# Antibody substitutions against a Marinovum algicola nuclease

A tryptophan in a loop is the landmark of this site on a nuclease from Marinovum algicola, a largely helical surface that also carries arginines and lysines. The binder is an antibody Fv with heavy (HC) and light (LC) chains, each numbered sequentially. All structures and binding changes here come from computation, not experiment.

Target: MNARKTILMTALTLCAGLPVAAAETLRGEIWAYVHPDDGYAEALDSVRVADQRVRLANIDNVQMSDRDARRALRAIDNSIGGKPAVCRITHIDGKGRLNGTCKIGQWDVGDILVKAGYAFHR

Starting antibody: VH: QVQLVQSGAEVKKPGASVKVSCKASGYTFTDYYIHWVRQAPGQGLEWIGEFDPDESDTNYNEKFKSKATMTVDTSTNTAYMELSSLRSEDTAVYYCASQPQDSIFNPLDYWGQGTLVTVSS VL: DIQMTQSPSSLSASVGDRVTITCSASSSAGFLYWYQQKPGKAPKLLIYDTSSLESGVPSRFSGSGSGTDYTFTISSLQPEDIATYYCQQSRGFKFTFGQGTKVEIK

The predicted pose of the binder on its target:
């Protein structure tokens, strides 16, 4: 049936990621990114694919309240959660995060978030 | 079969309050946002706000933040909107509408029949 | 908040005519919807996400646009299409309606 309405607060730190220098493409089920150490609004520039955070390089954060950010993360999970995605990793930023773009079929995930009002195009 | 059935028309004097009800059936009440929309006579539609019955949370249009109070009773699948300090410009038809929570593409799918609130001295 | 401006405010056309209504947003709109409202009735969804027809809606209704400019078209006006039409945007958890376009038959 449909995905849970409540955003999962799964710790990302428990997953061993691919060596960054070796990976250009990351494939797996996509989920909203949620981590105990990050605020909800901070999380909206990212998704989780193959148990790894991918910061979406084609978008920037929107200012929003904690409540609105939680609603947005839940909407992401409800709309696209569990679908197969392909992420093309372009670089690692100064915080060690994978940065790239992600697609579900032909749909760019960053474009979806911008259209929803959860992000701006970079 | 989805239905939103609203309470009947109200006539009020300025300064009074009114509470409009909206009973939902035919769907799981907590799977939908409940919205309130008003339409003054001969005018367009104006969004008042939404209630999330799953999180018990509200999101008001700033224009209505001090005018409207939205609540729900999940045991009866009924949404309520109370309008306070009524003025003649609050005369309008008030609609409830439901929006599924399962997609960012969702419109206001189902609408109640509307409740006319008339404010006159 | 994003303001939605519809044009025209009203129009009269003959049965069979092509009818076009526009919505302009004050800044880039998010998801865009079109509703039909007949006198004394609640609005009814016709089009969601700019151009997708709701189930049961006749194919003579269509929508297009992006960014700030959107168009709603009735390809061949029918008598039962007499109504007021509203655009509505949904971006950032705010809902804004256009002021409406009243469509009548000559």
């Amino acid at each position: 049936m449909n995905a849970r309405k409540t955003i999962l607060m799964t710790a990302l730190t428990l997953c061993a990621g691919l060596p960054v220098a070796a990976a250009e493409t990351l494939r797996g089920e996509i989920w909203a990114y949620v981590h105990p150490d990050d605020g909800y609004a901070e999380a909206l520039d990212s998704v989780r694919v193959a148990d790894q955070r991918v910061r979406l390089a084609n978008i920037d954060n929107v200012q929003m309240s904690d409540r609105d950010a939680r609603r947005a993360l839940r909407a992401i999970d409800n709309s696209i959660g569990g679908k197969p995605a392909v992420c093309r990793i372009t670089h690692i930023d100064g915080k060690g995060r994978l940065n790239g773009t992600c697609k579900i079929g032909q749909w760019d995930v960053g474009d979806i978030l911008v259209k929803a009002g959860y992000a701006f195009h970079r | 079969q989805v239905q939103l059935v609203q309470s009947g028309a109200e006539v009020k004097k300025p300064g009074a309050s009114v509470k409009v009800s909206c009973k939902a059936s035919g769907y799981t009440f907590t799977d939908y946002y409940i919205h309130w929309v008003r339409q003054a006579p001969g005018q367009g539609l104006e969004w008042i706000g939404e209630f999330d019955p799953d999180e018990s949370d509200t999101n008001y249009n700033e224009k209505f933040k001090s005018k409207a109070t939205m609540t729900v009773d999940t045991s009866t699948n009924t949404a309520y909107m109370e309008l306070s300090s009524l003025r003649s410009e609050d005369t309008a038809v008030y609609y409830c509408a439901s929006q599924p929570q399962d997609s960012i593409f969702n419109p206001l799918d189902y609408w109640g029949q509307g409740t006319l609130v008339t404010v006159s001295s | 908040d994003i303001q939605m401006t519809q044009s025209p405010s009203s129009l009269s056309a003959s049965v069979g005519d092509r009818v076009t209504i526009t919505c302009s947003a004050s800044s880039s709109a998010g998801f865009l919807y079109w509703y039909q409202q007949k006198p004394g009735k609640a609005p009814k969804l016709l089009i969601y996400d700019t151009s997708s027809l709701e189930s049961g809606v006749p194919s003579r209704f269509s929508g297009s646009g992006s960014g700030t400019d959107y168009t709603f078209t009735i390809s061949s006006l029918q008598p039962e299409d007499i109504a007021t039409y509203y655009c509505q945007q949904s971006r950032g958890f705010k809902f804004t309606f256009g002021q409406g376009t009243k469509v009548e038959i000559k």

The starting antibody, which the model cannot place confidently, serves as the current lead until a mutant displaces it.

## 1. What does HC Y33F/LC F93W do?

Prediction: The mutant binds more weakly in the model. CDR-H1 loses a hydroxyl and CDR-L3 gains a larger ring, but no reliable pose shows which matters.

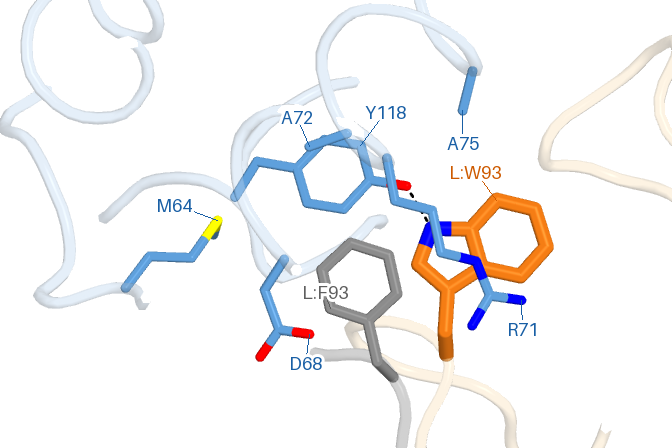
LC F93W near target Arg71 and Tyr118, with the old side chain gray, the new one orange and target residues blue. Dashes in these pictures mark polar contacts in a single prediction; a bond that most other predictions lack is treated as absent in the text.

## 2. How does HC D57N/LC F93I fare?

Prediction: This is a poorer predicted binder. It removes a CDR-H2 charge and a CDR-L3 ring, and its placement remains uncertain.

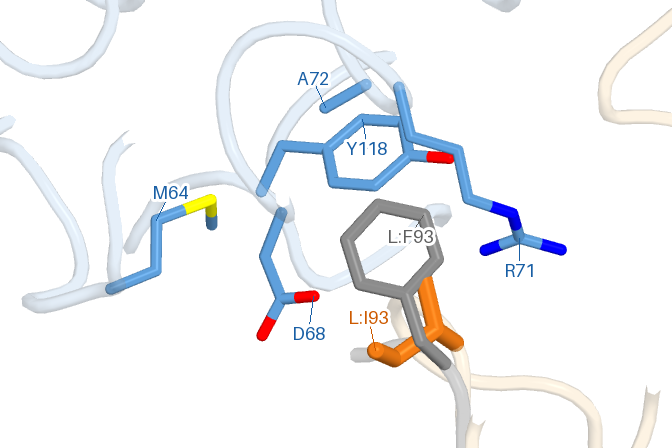
LC F93I with target Met64, Arg71 and Tyr118.

## 3. What about HC N59S/LC G92E?

Prediction: The modelled interaction gets weaker. A CDR-H2 side chain shortens and an acid replaces a flexible CDR-L3 glycine, with no dependable contacts to interpret.

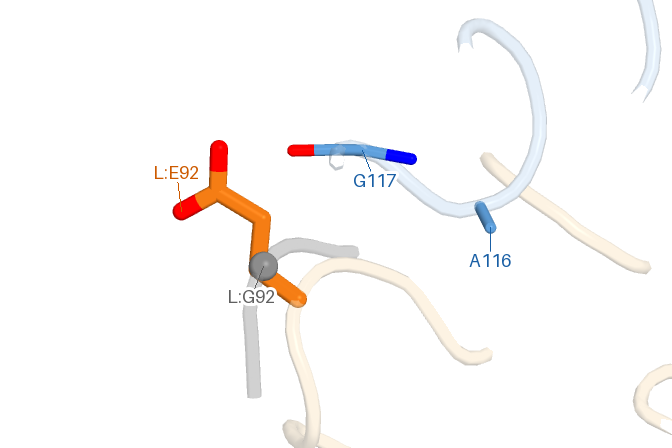
LC G92E beside target Ala116 and Gly117.

## 4. What follows from HC D54S?

Prediction: The substitution is predicted to be about neutral. Removing this CDR-H2 charge leaves the pose unresolved, so the lead stays.

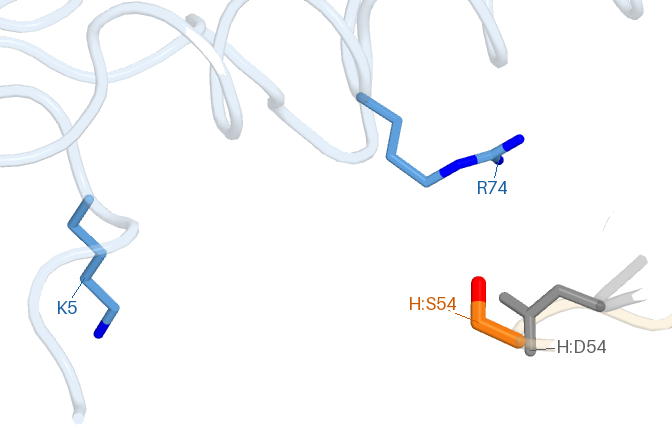
HC D54S with target Lys5 and Arg74.

## 5. What is the effect of HC D57W/HC I104S?

Prediction: The pair is predicted to be deleterious. CDR-H2 swaps an acid for a bulky ring and CDR-H3 loses a hydrophobic side chain, without settling the pose.

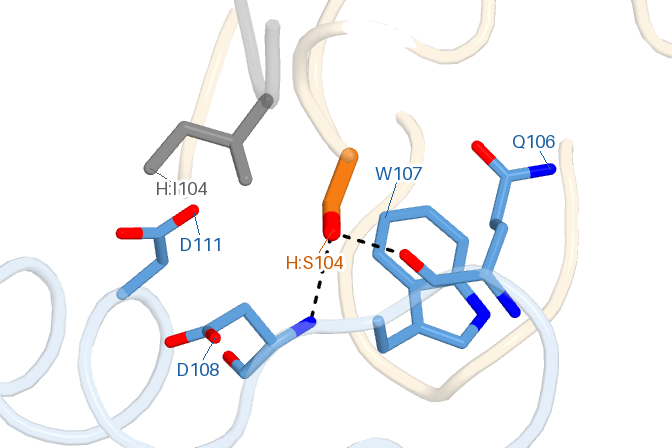
HC I104S near target Gln106 and Trp107, with the old binder laid onto the new pose.

## 6. How does HC S103D/LC F31P compare?

Prediction: Binding is expected to weaken. CDR-H3 gains a charge, and proline, which restricts the backbone, replaces a CDR-L1 ring. No trustworthy pose separates their effects.

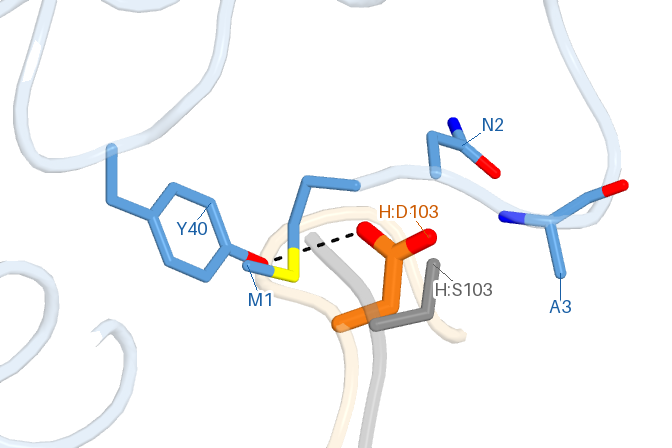
HC S103D near target Asn2 and Tyr40, with the old binder superposed on the new pose.

## 7. What happens with HC D102N/LC G30A?

Prediction: The mutant is predicted to bind more weakly. Neutralizing a CDR-H3 acid and adding a methyl group in CDR-L1 leave the docking ambiguous.

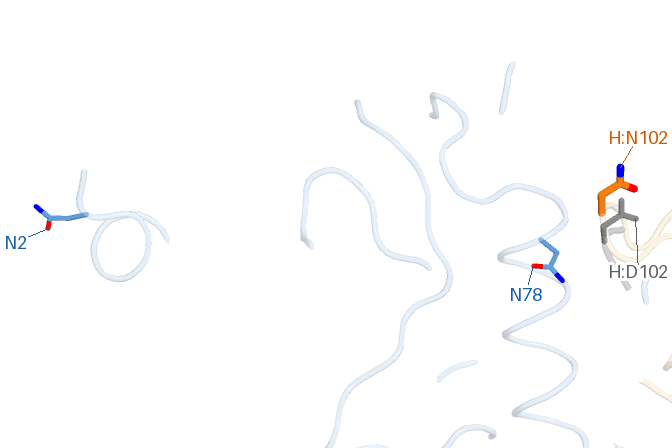
HC D102N with target Asn2 and Asn78.

## 8. And HC D57Q/HC D102N/LC D49W?

Prediction: These substitutions are predicted to weaken binding. Losing three acids could reduce attraction to a basic surface, though no firm pose supports that inference.

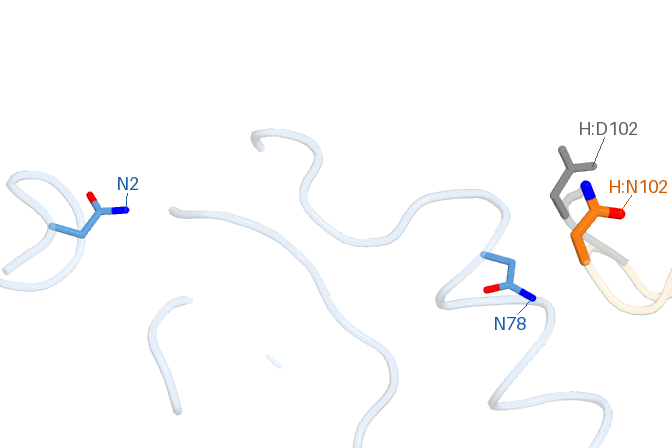
HC D102N beside target Asn2 and Asn78.

## 9. What does HC E55D/LC S90A/LC G92L change?

Prediction: The mutant is predicted to bind more tightly and becomes the current lead. A confident pose emerges, with HC Asp55 in CDR-H2 forming a salt bridge to target Arg74.

In CDR-L3, Leu92 rests against target Met64, Gly117 and Tyr118, and its backbone hydrogen-bonds to that of target Ala116. LC Ala90 makes no lasting contact. Leucine plausibly supplies nonpolar surface that glycine lacks, but the three substitutions share the credit.

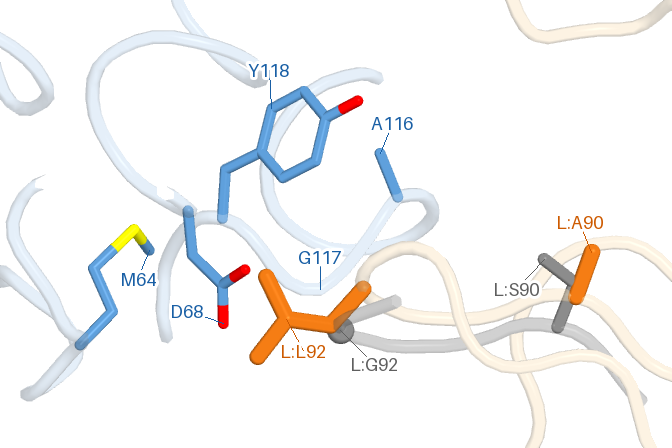
LC G92L/LC S90A with target Met64, Ala116, Gly117 and Tyr118.

## 10. How does HC I104V/LC F31Y behave?

Prediction: The modelled interaction weakens and the pose becomes uncertain. In the lead, HC Ile104 touches target Ala75 and Ser79, making a backbone hydrogen bond to the serine, while LC Phe31 lies against target Lys115 and Ala116. Removing a carbon from one or adding a hydroxyl to the other may disturb this packing.

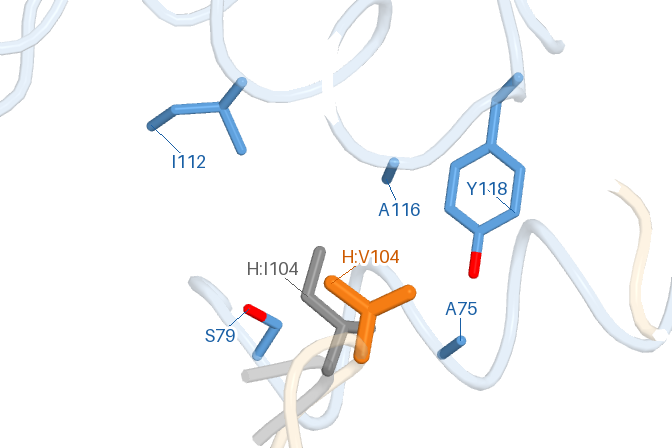
HC I104V among target Ala75, Ser79 and Ile112.

## 11. What comes of HC N59Q?

Prediction: This substitution is predicted to be deleterious. HC Asn59 only grazes target Arg71, yet the longer glutamine leaves no reliable pose. So light a contact does not explain the loss.

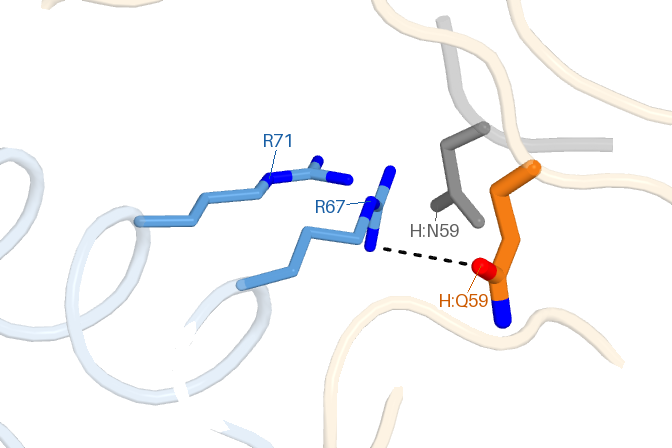
HC N59Q with target Arg67 and Arg71.

## 12. What about HC I104V/LC F93W?

Prediction: This is a far poorer predicted binder, with no dependable pose. In the lead, LC Phe93 sits against target Asp68, Arg71, Ala72 and Tyr118, where tryptophan may be too bulky. Valine could also loosen HC Ile104's fit against target Ala75 and Ser79. Neither substitution is tested alone.

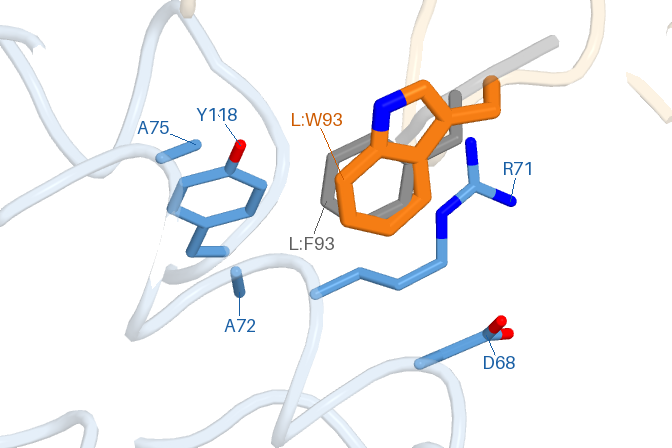
LC F93W with target Asp68, Arg71, Ala72 and Tyr118.

## 13. What results from HC D102N/LC S52N?

Prediction: The pair is predicted to strengthen binding and joins the current lead. HC residue 102 brushes target Asn78 and Ser79 both before and after, and LC residue 52 in CDR-L2 has no steady contact either way. HC Ile104 loses its backbone hydrogen bond to target Ser79, so the contacts leave the gain unexplained. HC D102N also appears in mutants 7 and 8, suggesting that context matters.

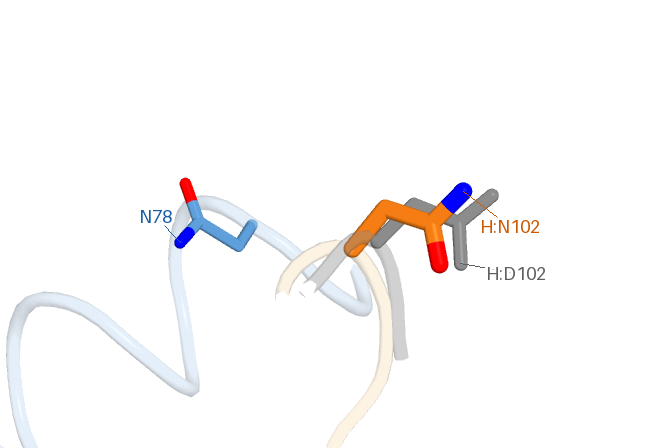
HC D102N next to target Asn78.

## 14. What does LC F95Y do?

Prediction: The substitution is predicted to be beneficial and is kept. Neither ring at this CDR-L3 position steadily touches the target. However, target Arg71 trades a salt bridge with HC Glu50 for a backbone hydrogen bond with HC Thr58, so the added hydroxyl may act indirectly.

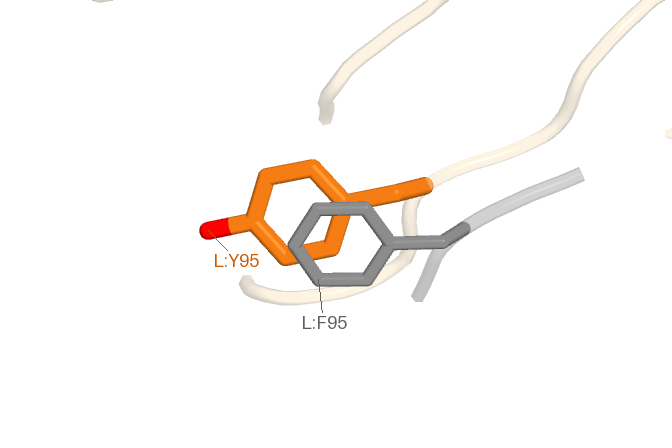
LC F95Y, with no target residue close enough to draw.

## 15. How does HC F105L/LC D49N fare?

Prediction: The modelled interaction gets much weaker. HC Phe105 packs against target Trp107, a contact leucine does not maintain. LC Asp49 forms a salt bridge with target Lys115, which neutral asparagine merely skims. Either loss could be responsible.

Elsewhere, HC Asp57 and Thr58 lose their bonds to target Arg71, and HC Asp55 its packing on target Arg74. HC Glu50 regains its salt bridge and HC Ile104 reaches target Ala116 and Tyr118, evidently without compensating.

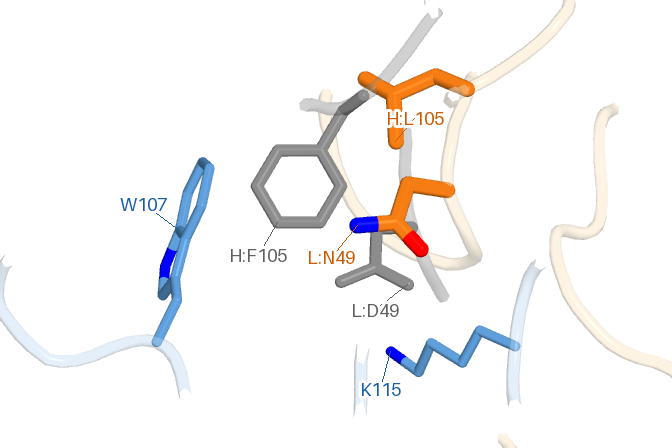
LC D49N/HC F105L with target Lys115 and Trp107.

## 16. What is the effect of HC Y32H/LC F93S?

Prediction: The mutant is a better predicted binder and takes the lead. HC residue 32 in CDR-H1 has no steady contact before or after. LC Ser93 gives up phenylalanine's packing against target Asp68, Arg71, Ala72 and Ala75, and scarcely reaches target Tyr118.

Meanwhile, HC Ser103 gains a backbone hydrogen bond to target Ser79 and LC Phe31 meets target Ile112. HC Thr58 and Asn59 lose contacts with target Arg67 and Arg71, respectively. The smaller serine may let neighboring loops settle, although the histidine could also contribute.

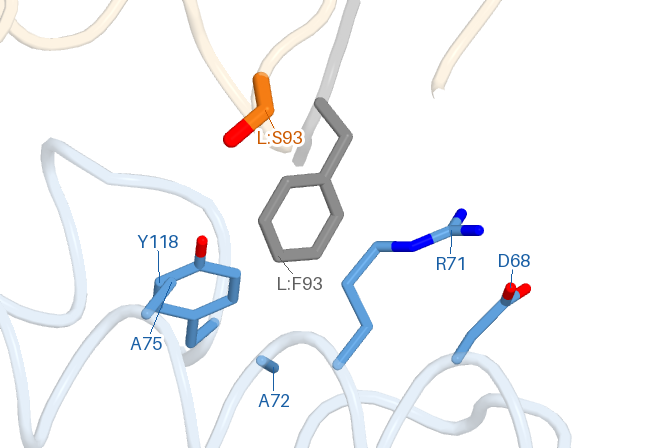
LC F93S with target Asp68, Arg71, Ala75 and Tyr118.

## What does this target want from a binder?

Mutant 16 is the best design overall, with a confident pose and far stronger predicted binding than the start. It carries HC Y32H/E55D/D102N and LC S52N/S90A/G92L/F93S/F95Y.

Final antibody: VH: QVQLVQSGAEVKKPGASVKVSCKASGYTFTDHYIHWVRQAPGQGLEWIGEFDPDDSDTNYNEKFKSKATMTVDTSTNTAYMELSSLRSEDTAVYYCASQPQNSIFNPLDYWGQGTLVTVSS VL: DIQMTQSPSSLSASVGDRVTITCSASSSAGFLYWYQQKPGKAPKLLIYDTSNLESGVPSRFSGSGSGTDYTFTISSLQPEDIATYYCQQARLSKYTFGQGTKVEIK

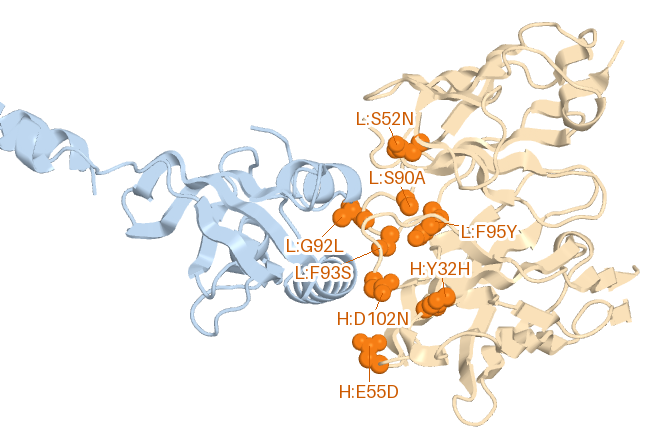
The final complex, with the target pale blue, the binder pale orange and substituted side chains as orange spheres.

The predictions favor acids facing the target's basic residues. HC Asp52, Asp54 and Asp55 pair with target Arg74, HC Asp57 with target Arg71, and LC Asp49 with target Lys115.

They also favor hydrophobic side chains on the neighboring patch. HC Phe105 meets target Trp107, and HC Ile104 meets target Ile104, Trp107 and Ile112. LC Phe31 covers target Ile112, Lys115 and Ala116, while LC Leu92 lies on target Gly117 and Tyr118.

Hydrogen bonds complete the modelled interface. HC Tyr33 and Gln101 engage target Asn78, and backbone bonds link HC residues 101–103 to target Ser79 and Lys83. Away from the contacts, tyrosine is preferred to phenylalanine at LC 95.

The predictions disfavor glutamine at HC 59. More tentatively, since these substitutions occur only in combinations, they argue against shrinking HC Ile104 or Phe105, removing the charge of HC Asp57 or LC Asp49, replacing LC Phe31, or putting tryptophan at LC 93.